# Designing a minibinder against DNA polymerase III subunit chi

The target is DNA polymerase III subunit chi from Undibacterium: MRIDFHSNVADRLSYCCRLIRKAYQADNHITVFHPDSRQLRILDEALWTISEQEFIPHASADSAQSKYSAVLLTAAEPTPVQTDKTSILLNLSQYTPQQFAQFERMIEIVSRNEDDIQAGRQRYRQYQQSGHELHHFQATA

The starting minibinder, and first lead, is: MEDVFQFYLEQFEDAMRTNRRYGKDEEFFKKKYENFVKLVRKYAEKNNISEEELEELIEEAKEILNS

The predicted pose of the binder on its target:
Amino acid sequence: MRIDFHSNVADRLSYCCRLIRKAYQADNHITVFHPDSRQLRILDEALWTISEQEFIPHASADSAQSKYSAVLLTAAEPTPVQTDKTSILLNLSQYTPQQFAQFERMIEIVSRNEDDIQAGRQRYRQYQQSGHELHHFQATA
Amino acid sequence: MEDVFQFYLEQFEDAMRTNRRYGKDEEFFKKKYENFVKLVRKYAEKNNISEEELEELIEEAKEILNS
Repeated sequence: MRIDFHSNVADRLSYCCRLIRKAYQADNHITVFHPDSRQLRILDEALWTISEQEFIPHASADSAQSKYSAVLLTAAEPTPVQTDKTSILLNLSQYTPQQFAQFERMIEIVSRNEDDIQAGRQRYRQYQQSGHELHHFQATA
Repeated sequence: MEDVFQFYLEQFEDAMRTNRRYGKDEEFFKKKYENFVKLVRKYAEKNNISEEELEELIEEAKEILNS
């Protein structure tokens, strides 16, 4: 499967929102994973407030309405939903989700925070040694 | 009203409530409403949703905007 690894991200929250918007506008299904539900609540509000004029429906993966949303937020181990769209995992955690390879694509975002950088380097080395298609993007802003 | 439209309305209500807490101005809410309407019209066209159902959704969203 394909892995897009974004490093040197200055503002992880706004970068995440831009990636979600791009995936949504390309008619993909994107599942965003962070094990800390507080971070997901911050992202939920940012999707309504940072993009001043855009409207991007999103839902918790465990809600009854999740089947109507192309953008899912989850604190639980992510698995793809059945869809005819390209299934994307956006991994905001500091580790590799156990079932990540069930998705067609995974996106990684590593901030300039030292803990994120260290954890991200370990994941990047693992991906380099895997049979997965790895693409590295260094963020400029 | 279809369940997906109920989902969209709940999402619109959440967006309005959140942005009211952030103190956004009336022009921001008007533009957010306009983009909501554009999204649901595109969805209705793509999925062959009746004009009657679409108009019901837009009317409810207008009530949320003005509440």

All structures and changes in binding here are computed, not measured.

Design 1. E10L, Q11M, R21N and Y22A alter the binder's first helix. E10 hydrogen-bonds to target Q65, Q11 to the target H58 backbone, and R21 and Y22 engage target E45. In this variant, the predicted interaction is greatly weakened. L10 and M11 still pack against the target, but all four polar links disappear. Losing both grips on E45 may be especially costly.

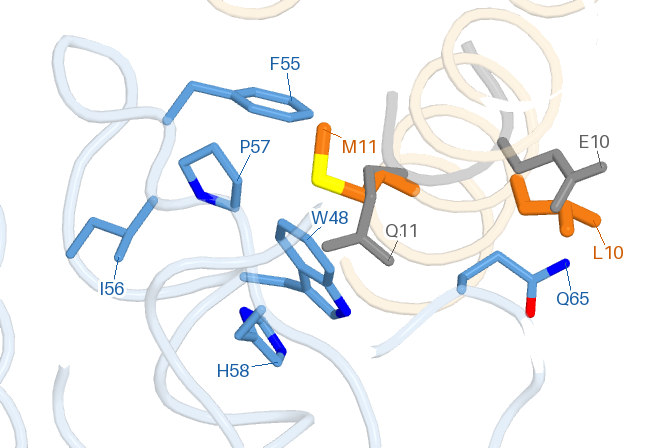
Q11M and E10L near target W48, F55, P57 and Q65, with old side chains gray, new ones orange and target residues blue. Throughout, dashed lines are the polar contacts of just the one model drawn; the text follows the consensus of the predictions, so the two can differ.

Design 2. F7I, F12N, Y22A and F28M remove four aromatic rings. F7 nestles among target P57, A59, Q65, Y68 and S69, while the others touch target F55, E45/T49 and E52, respectively. Predicted affinity turns out far lower. No reliable pose emerges, so the effect of each loss is unclear.

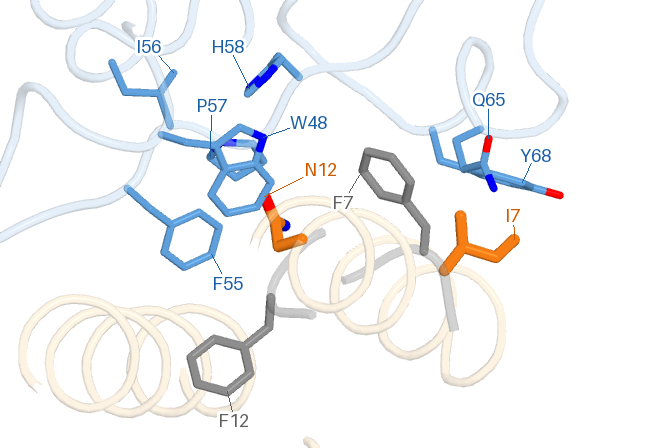
F7I and F12N with target F55, P57, Q65 and Y68.

Design 3. Q11L changes a residue lying against target W48, F55 and P57, and F28Y a second-helix neighbor of target E52. The mutant should bind much less avidly than the current lead. L11 keeps the packing without the H58 hydrogen bond, and Y28 shifts to target Q53. Binder F7 loses target P57 and binder K32 loses target S51, suggesting a disturbed fit.

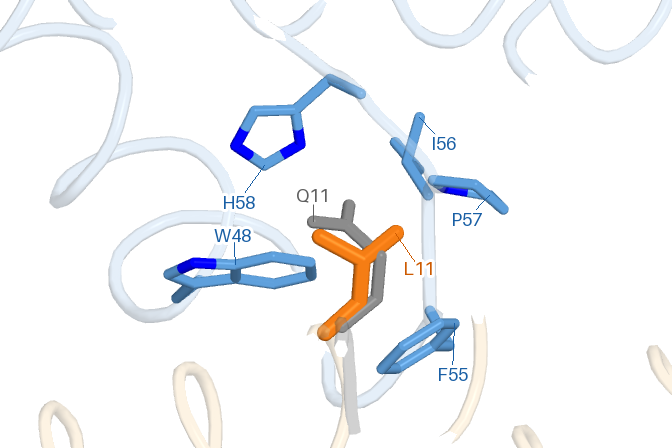
Q11L with target W48, F55, P57 and H58.

Design 4. T18K and N19F replace a threonine touching target E45 and W48 and an asparagine bonded to the W48 backbone. Against the current lead, they sharply lower predicted affinity. K18 forms salt bridges with target D44 and E45, but binder R21 loses its own, and F19 cannot make the backbone bond. The new charge pairs seem a poor exchange.

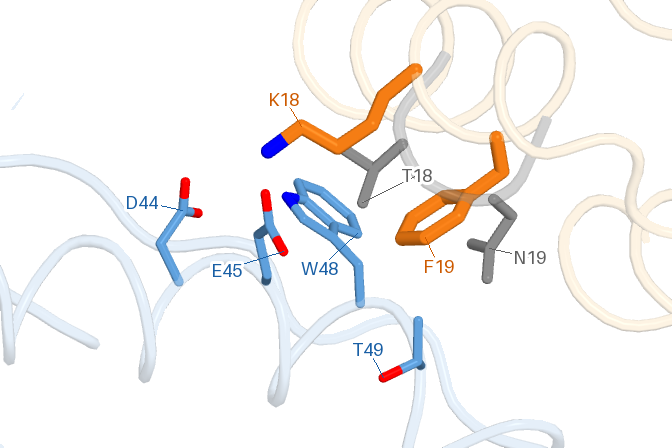
T18K and N19F with target D44, E45, W48 and T49.

Design 5. V4R and E10N change the partners of target Y68 and Q65, respectively. The thing to know is that they leave the predicted interaction about the same. R4 gains a bond to the Y68 backbone while N10 only grazes Q65. These effects may be small or may cancel.

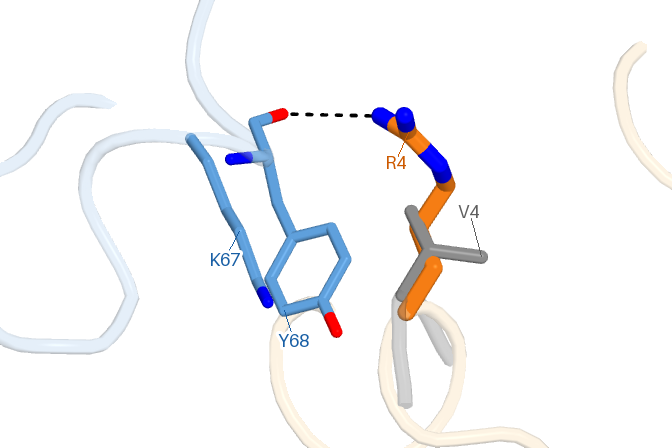
V4R beside target K67 and Y68.

Design 6. D3M replaces a hydrogen-bond partner of target Y68, and T18E the threonine beside target E45 and W48. The modelled interaction is weakened. M3 keeps only packing, and E18 puts a negative charge close to E45, making repulsion a plausible cause.

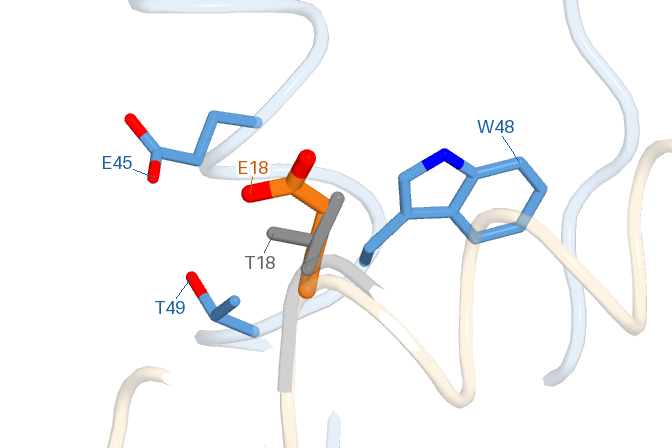
T18E with target E45, W48 and T49.

Design 7. Q11L, A15K, Y22L and K24R come together. Q11 and A15 touch target W48, Y22 bonds to target E45, and the binder's loop residue K24 brushes target T49. Predicted affinity turns out lower. K15 reaches target D44 and H58, but L22 hardly meets E45, and binder T18 and N19 lose their hold on W48. A long side chain at 15 may displace this part of the helix.

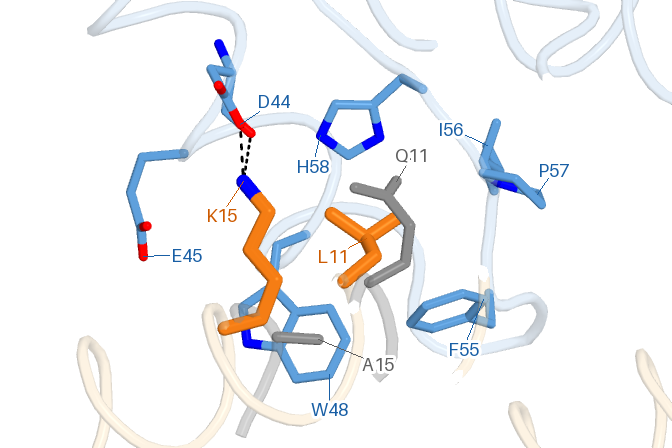
Q11L and A15K with target D44, W48, F55 and H58.

Design 8. N19S and K32R change two residues bonded to the target W48 backbone; K32 also bonds to the backbone at target S51 and E54. The mutant should bind much as the current lead does. Both replacements keep the W48 bond and R32 keeps E54, probably preserving the essential anchoring.

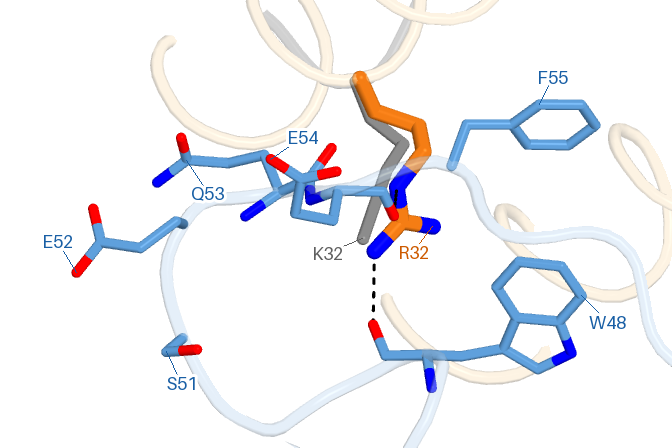
K32R with target W48, S51, E54 and F55.

Design 9. The mutations are Q11S, D14V, K31S and N35H. Q11 packs against target W48, D14 skims it, K31 has no stable partner, and N35 bonds to the target Q53 backbone. Together they keep predicted affinity near baseline. S11 retains its packing without the H58 bond, which therefore looks dispensable. V14 meets W48, S31 meets Q53, and H35 reaches target E54 and F55, without net benefit.

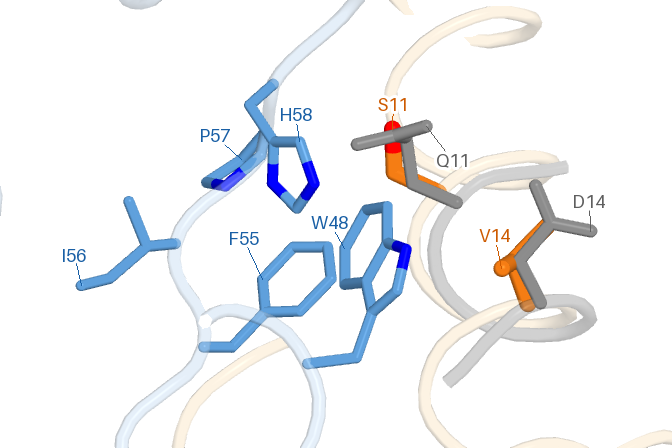
Q11S and D14V with target W48, F55 and P57.

Design 10. Q11W, A15Y and N19V change three neighbors of target W48, and L39I a contact with target F55 and P57. The thing to know is that they greatly weaken predicted binding. The model finds no dependable pose. Large rings at 11 and 15 may simply not fit against W48.

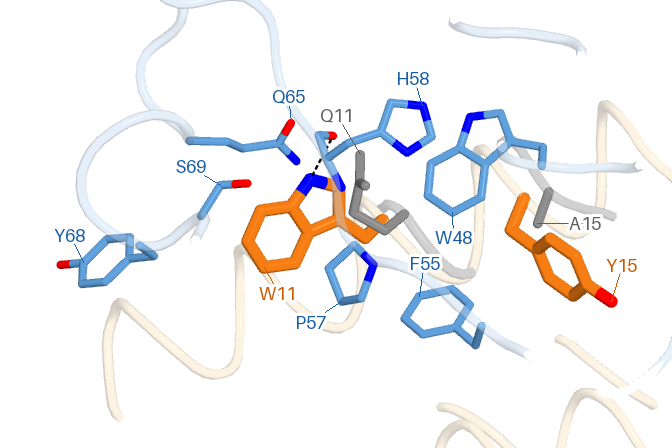
Q11W and A15Y with target W48, F55 and P57.

Design 11. F7R replaces the ring between target P57 and Y68, and K31N a lysine without a steady partner. The computed interaction is much weakened. N31 touches target Q53, while R7 lies along target A64, Q65 and Y68 and leaves P57. A flexible, charged chain probably fills this site less well than a flat, nonpolar ring.

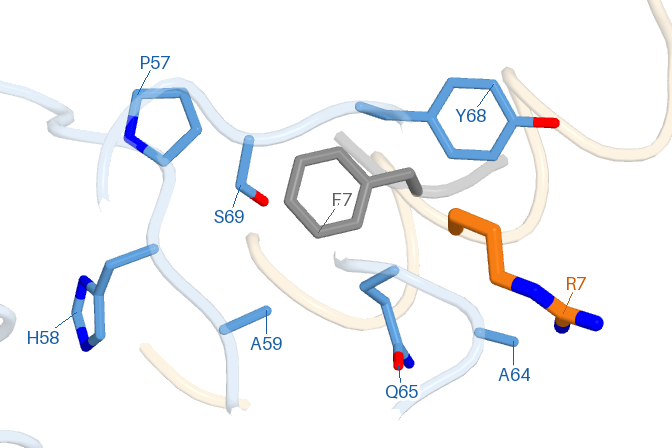
F7R with target P57, A64, Q65 and Y68.

Design 12. F7K changes the same ring, and F12I the one resting on target F55. Predicted affinity turns out far lower. The pose is too uncertain to interpret, though the result again fits a preference for phenylalanine at 7.

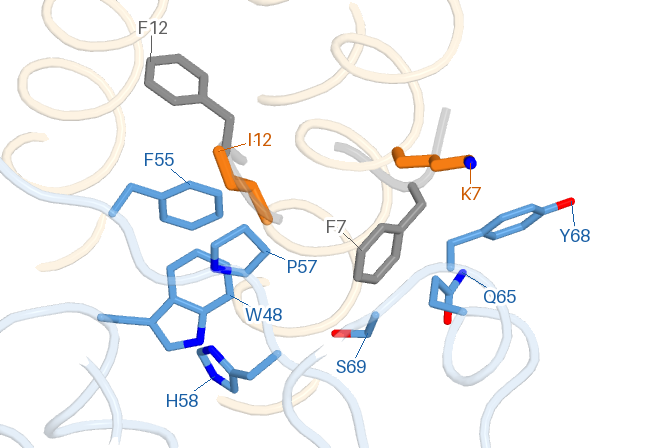
F7K and F12I with target F55, P57 and Y68.

Design 13. Q11S shortens the side chain against target W48, F55 and P57, and E27R reverses a second-helix charge with no stable target contact. The mutant should bind more avidly than the current lead, and it takes over, carrying both mutations forward. S11 keeps its packing, and R27 forms a salt bridge with target E52. Since Q11S also appears in the neutral design 9, the bridge is the likelier cause, though it is not isolated.

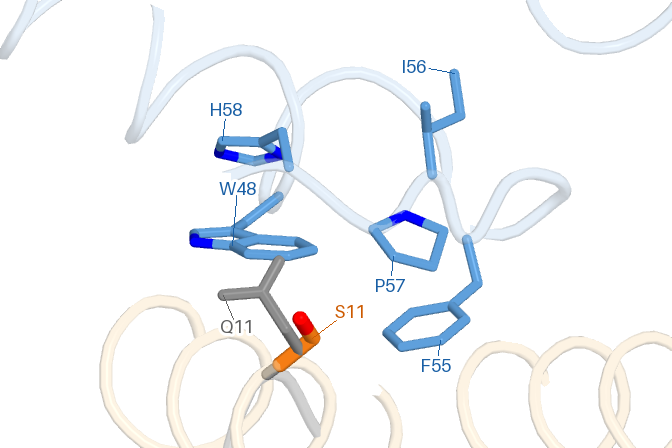
Q11S with target W48, F55, P57 and H58.

Design 14. F7A, E10I, R27E and L39A alter the ring by target P57, the bond to target Q65, the E52 bridge and a leucine against target Y24, F55 and P57. Relative to the new lead, they steeply lower predicted affinity. A7 and I10 touch only Q65, the bridge vanishes, and A39 scarcely reaches the target. Lost packing and lost charge pairing probably both matter.

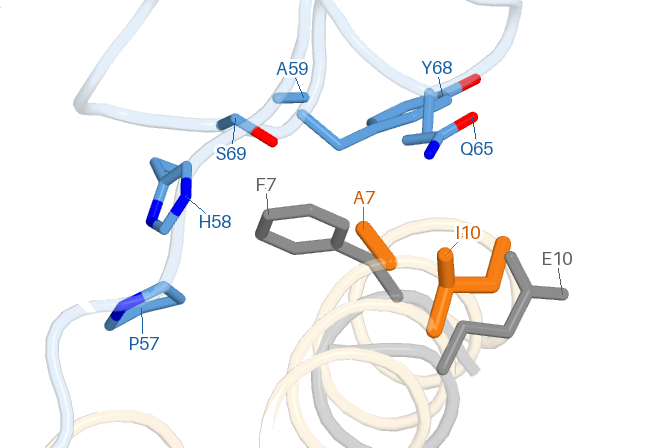
F7A and E10I with target P57, Q65 and Y68.

Design 15. E10D and Y22F change the hydrogen-bond partners of target Q65 and E45. The thing to know is that predicted binding hardly moves. D10 keeps its bond, and F22 packs against target E45 and T49, suggesting that the ring matters more than the hydroxyl.

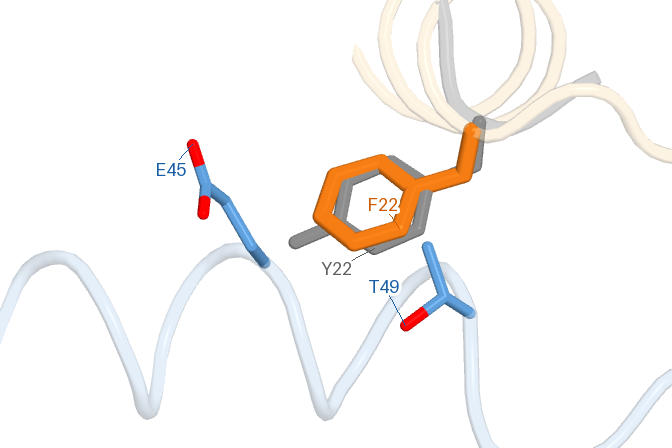
Y22F with target E45 and T49.

Design 16. D3P and V4T change contacts with target Y68. K31R and N35L change a lysine now touching target E52 and an asparagine bonded to the target's E52 and Q53 backbone. The predicted interaction is strengthened, and all four mutations pass into the new lead. P3 still packs on Y68, while T4 barely does. R31 adds a bond to Q53, and L35 covers target Q53, E54 and F55. A closer fit to this loop may explain the gain.

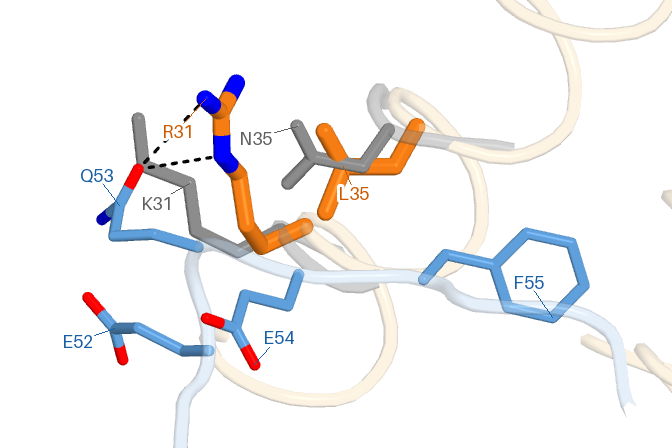
N35L and K31R with target E52, Q53, E54 and F55.

Design 17. D14S changes a contact with target W48, and Y22F removes the hydroxyl bonded to target E45. Predicted affinity turns out essentially unchanged. Both residues keep their packing, again suggesting that the hydroxyl is optional.

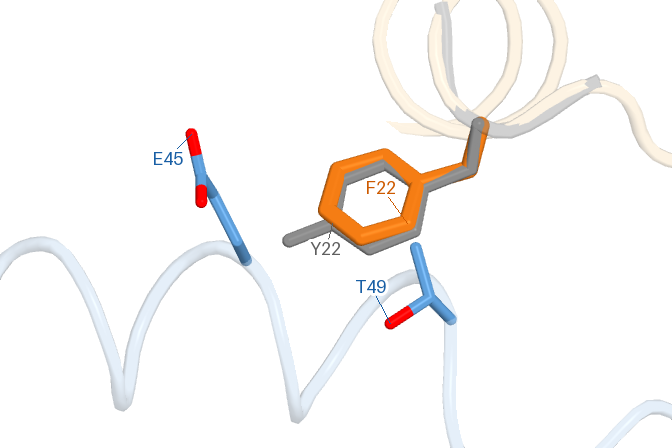
Y22F beside target E45 and T49.

Design 18. A15T enlarges a residue against target W48 and F55, and F28L removes a ring against target T49, S51 and E52. The mutant should bind far less avidly than the current lead. No trustworthy pose is found; crowding at 15 or lost packing at 28 could be responsible.

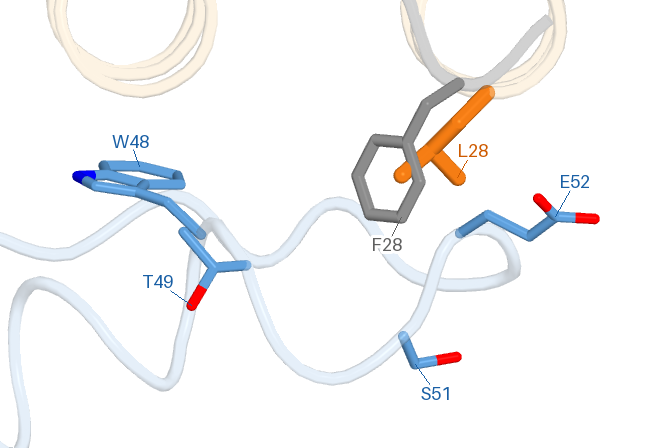
F28L, laid onto the earlier design's pose, with target W48, T49, S51 and E52.

Design 19. E10D shortens the partner of target Q65, and K30E reverses a charge with no steady target contact. They keep predicted affinity about at baseline. D10 holds the bond and E30 remains unengaged, so the interface apparently changes little.

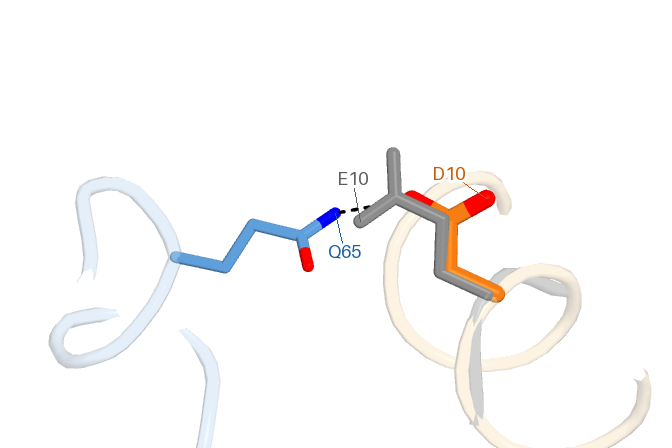
E10D with target Q65.

The best overall is design 16, predicted to bind far better than the start, with a confidently modelled interface. It carries D3P, V4T, Q11S, E27R, K31R and N35L: MEPTFQFYLESFEDAMRTNRRYGKDERFFKRKYELFVKLVRKYAEKNNISEEELEELIEEAKEILNS

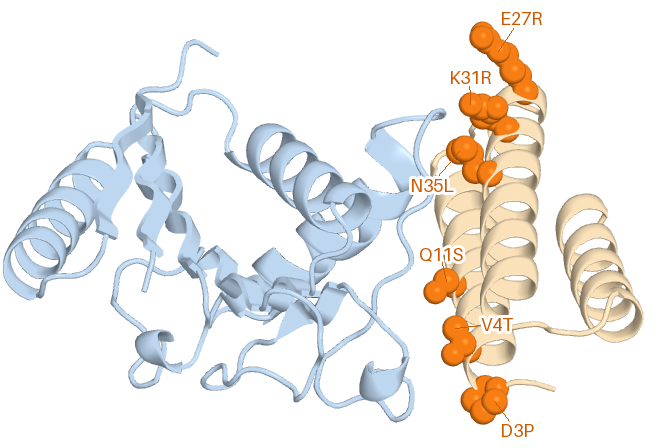
The final complex, with the target pale blue, the binder pale orange and side chains that differ from the start as orange spheres.

The predictions favor a binder that covers target W48, F55, P57 and Y68 with nonpolar side chains: phenylalanine at 7, 12, 28 and 36, and leucine at 35 and 39. Because mutations always come in groups, these preferences are inferences. Next to target W48, small residues suit binder positions 11 and 15, namely serine and alanine.

Around this core, the predictions favor R21 and R27 opposite target E45 and E52, R31 reaching target Q53, and an aromatic ring at 22. The exposed target backbone from W48 to E54 suits hydrogen-bond donors: asparagine or serine at 19, and lysine or arginine at 32. Binder positions 4, 10, 14 and 30 appear more forgiving. They argue against replacing F7, adding bulk at 15 or 19, putting large nonpolar residues at 11, or placing a charge at 18.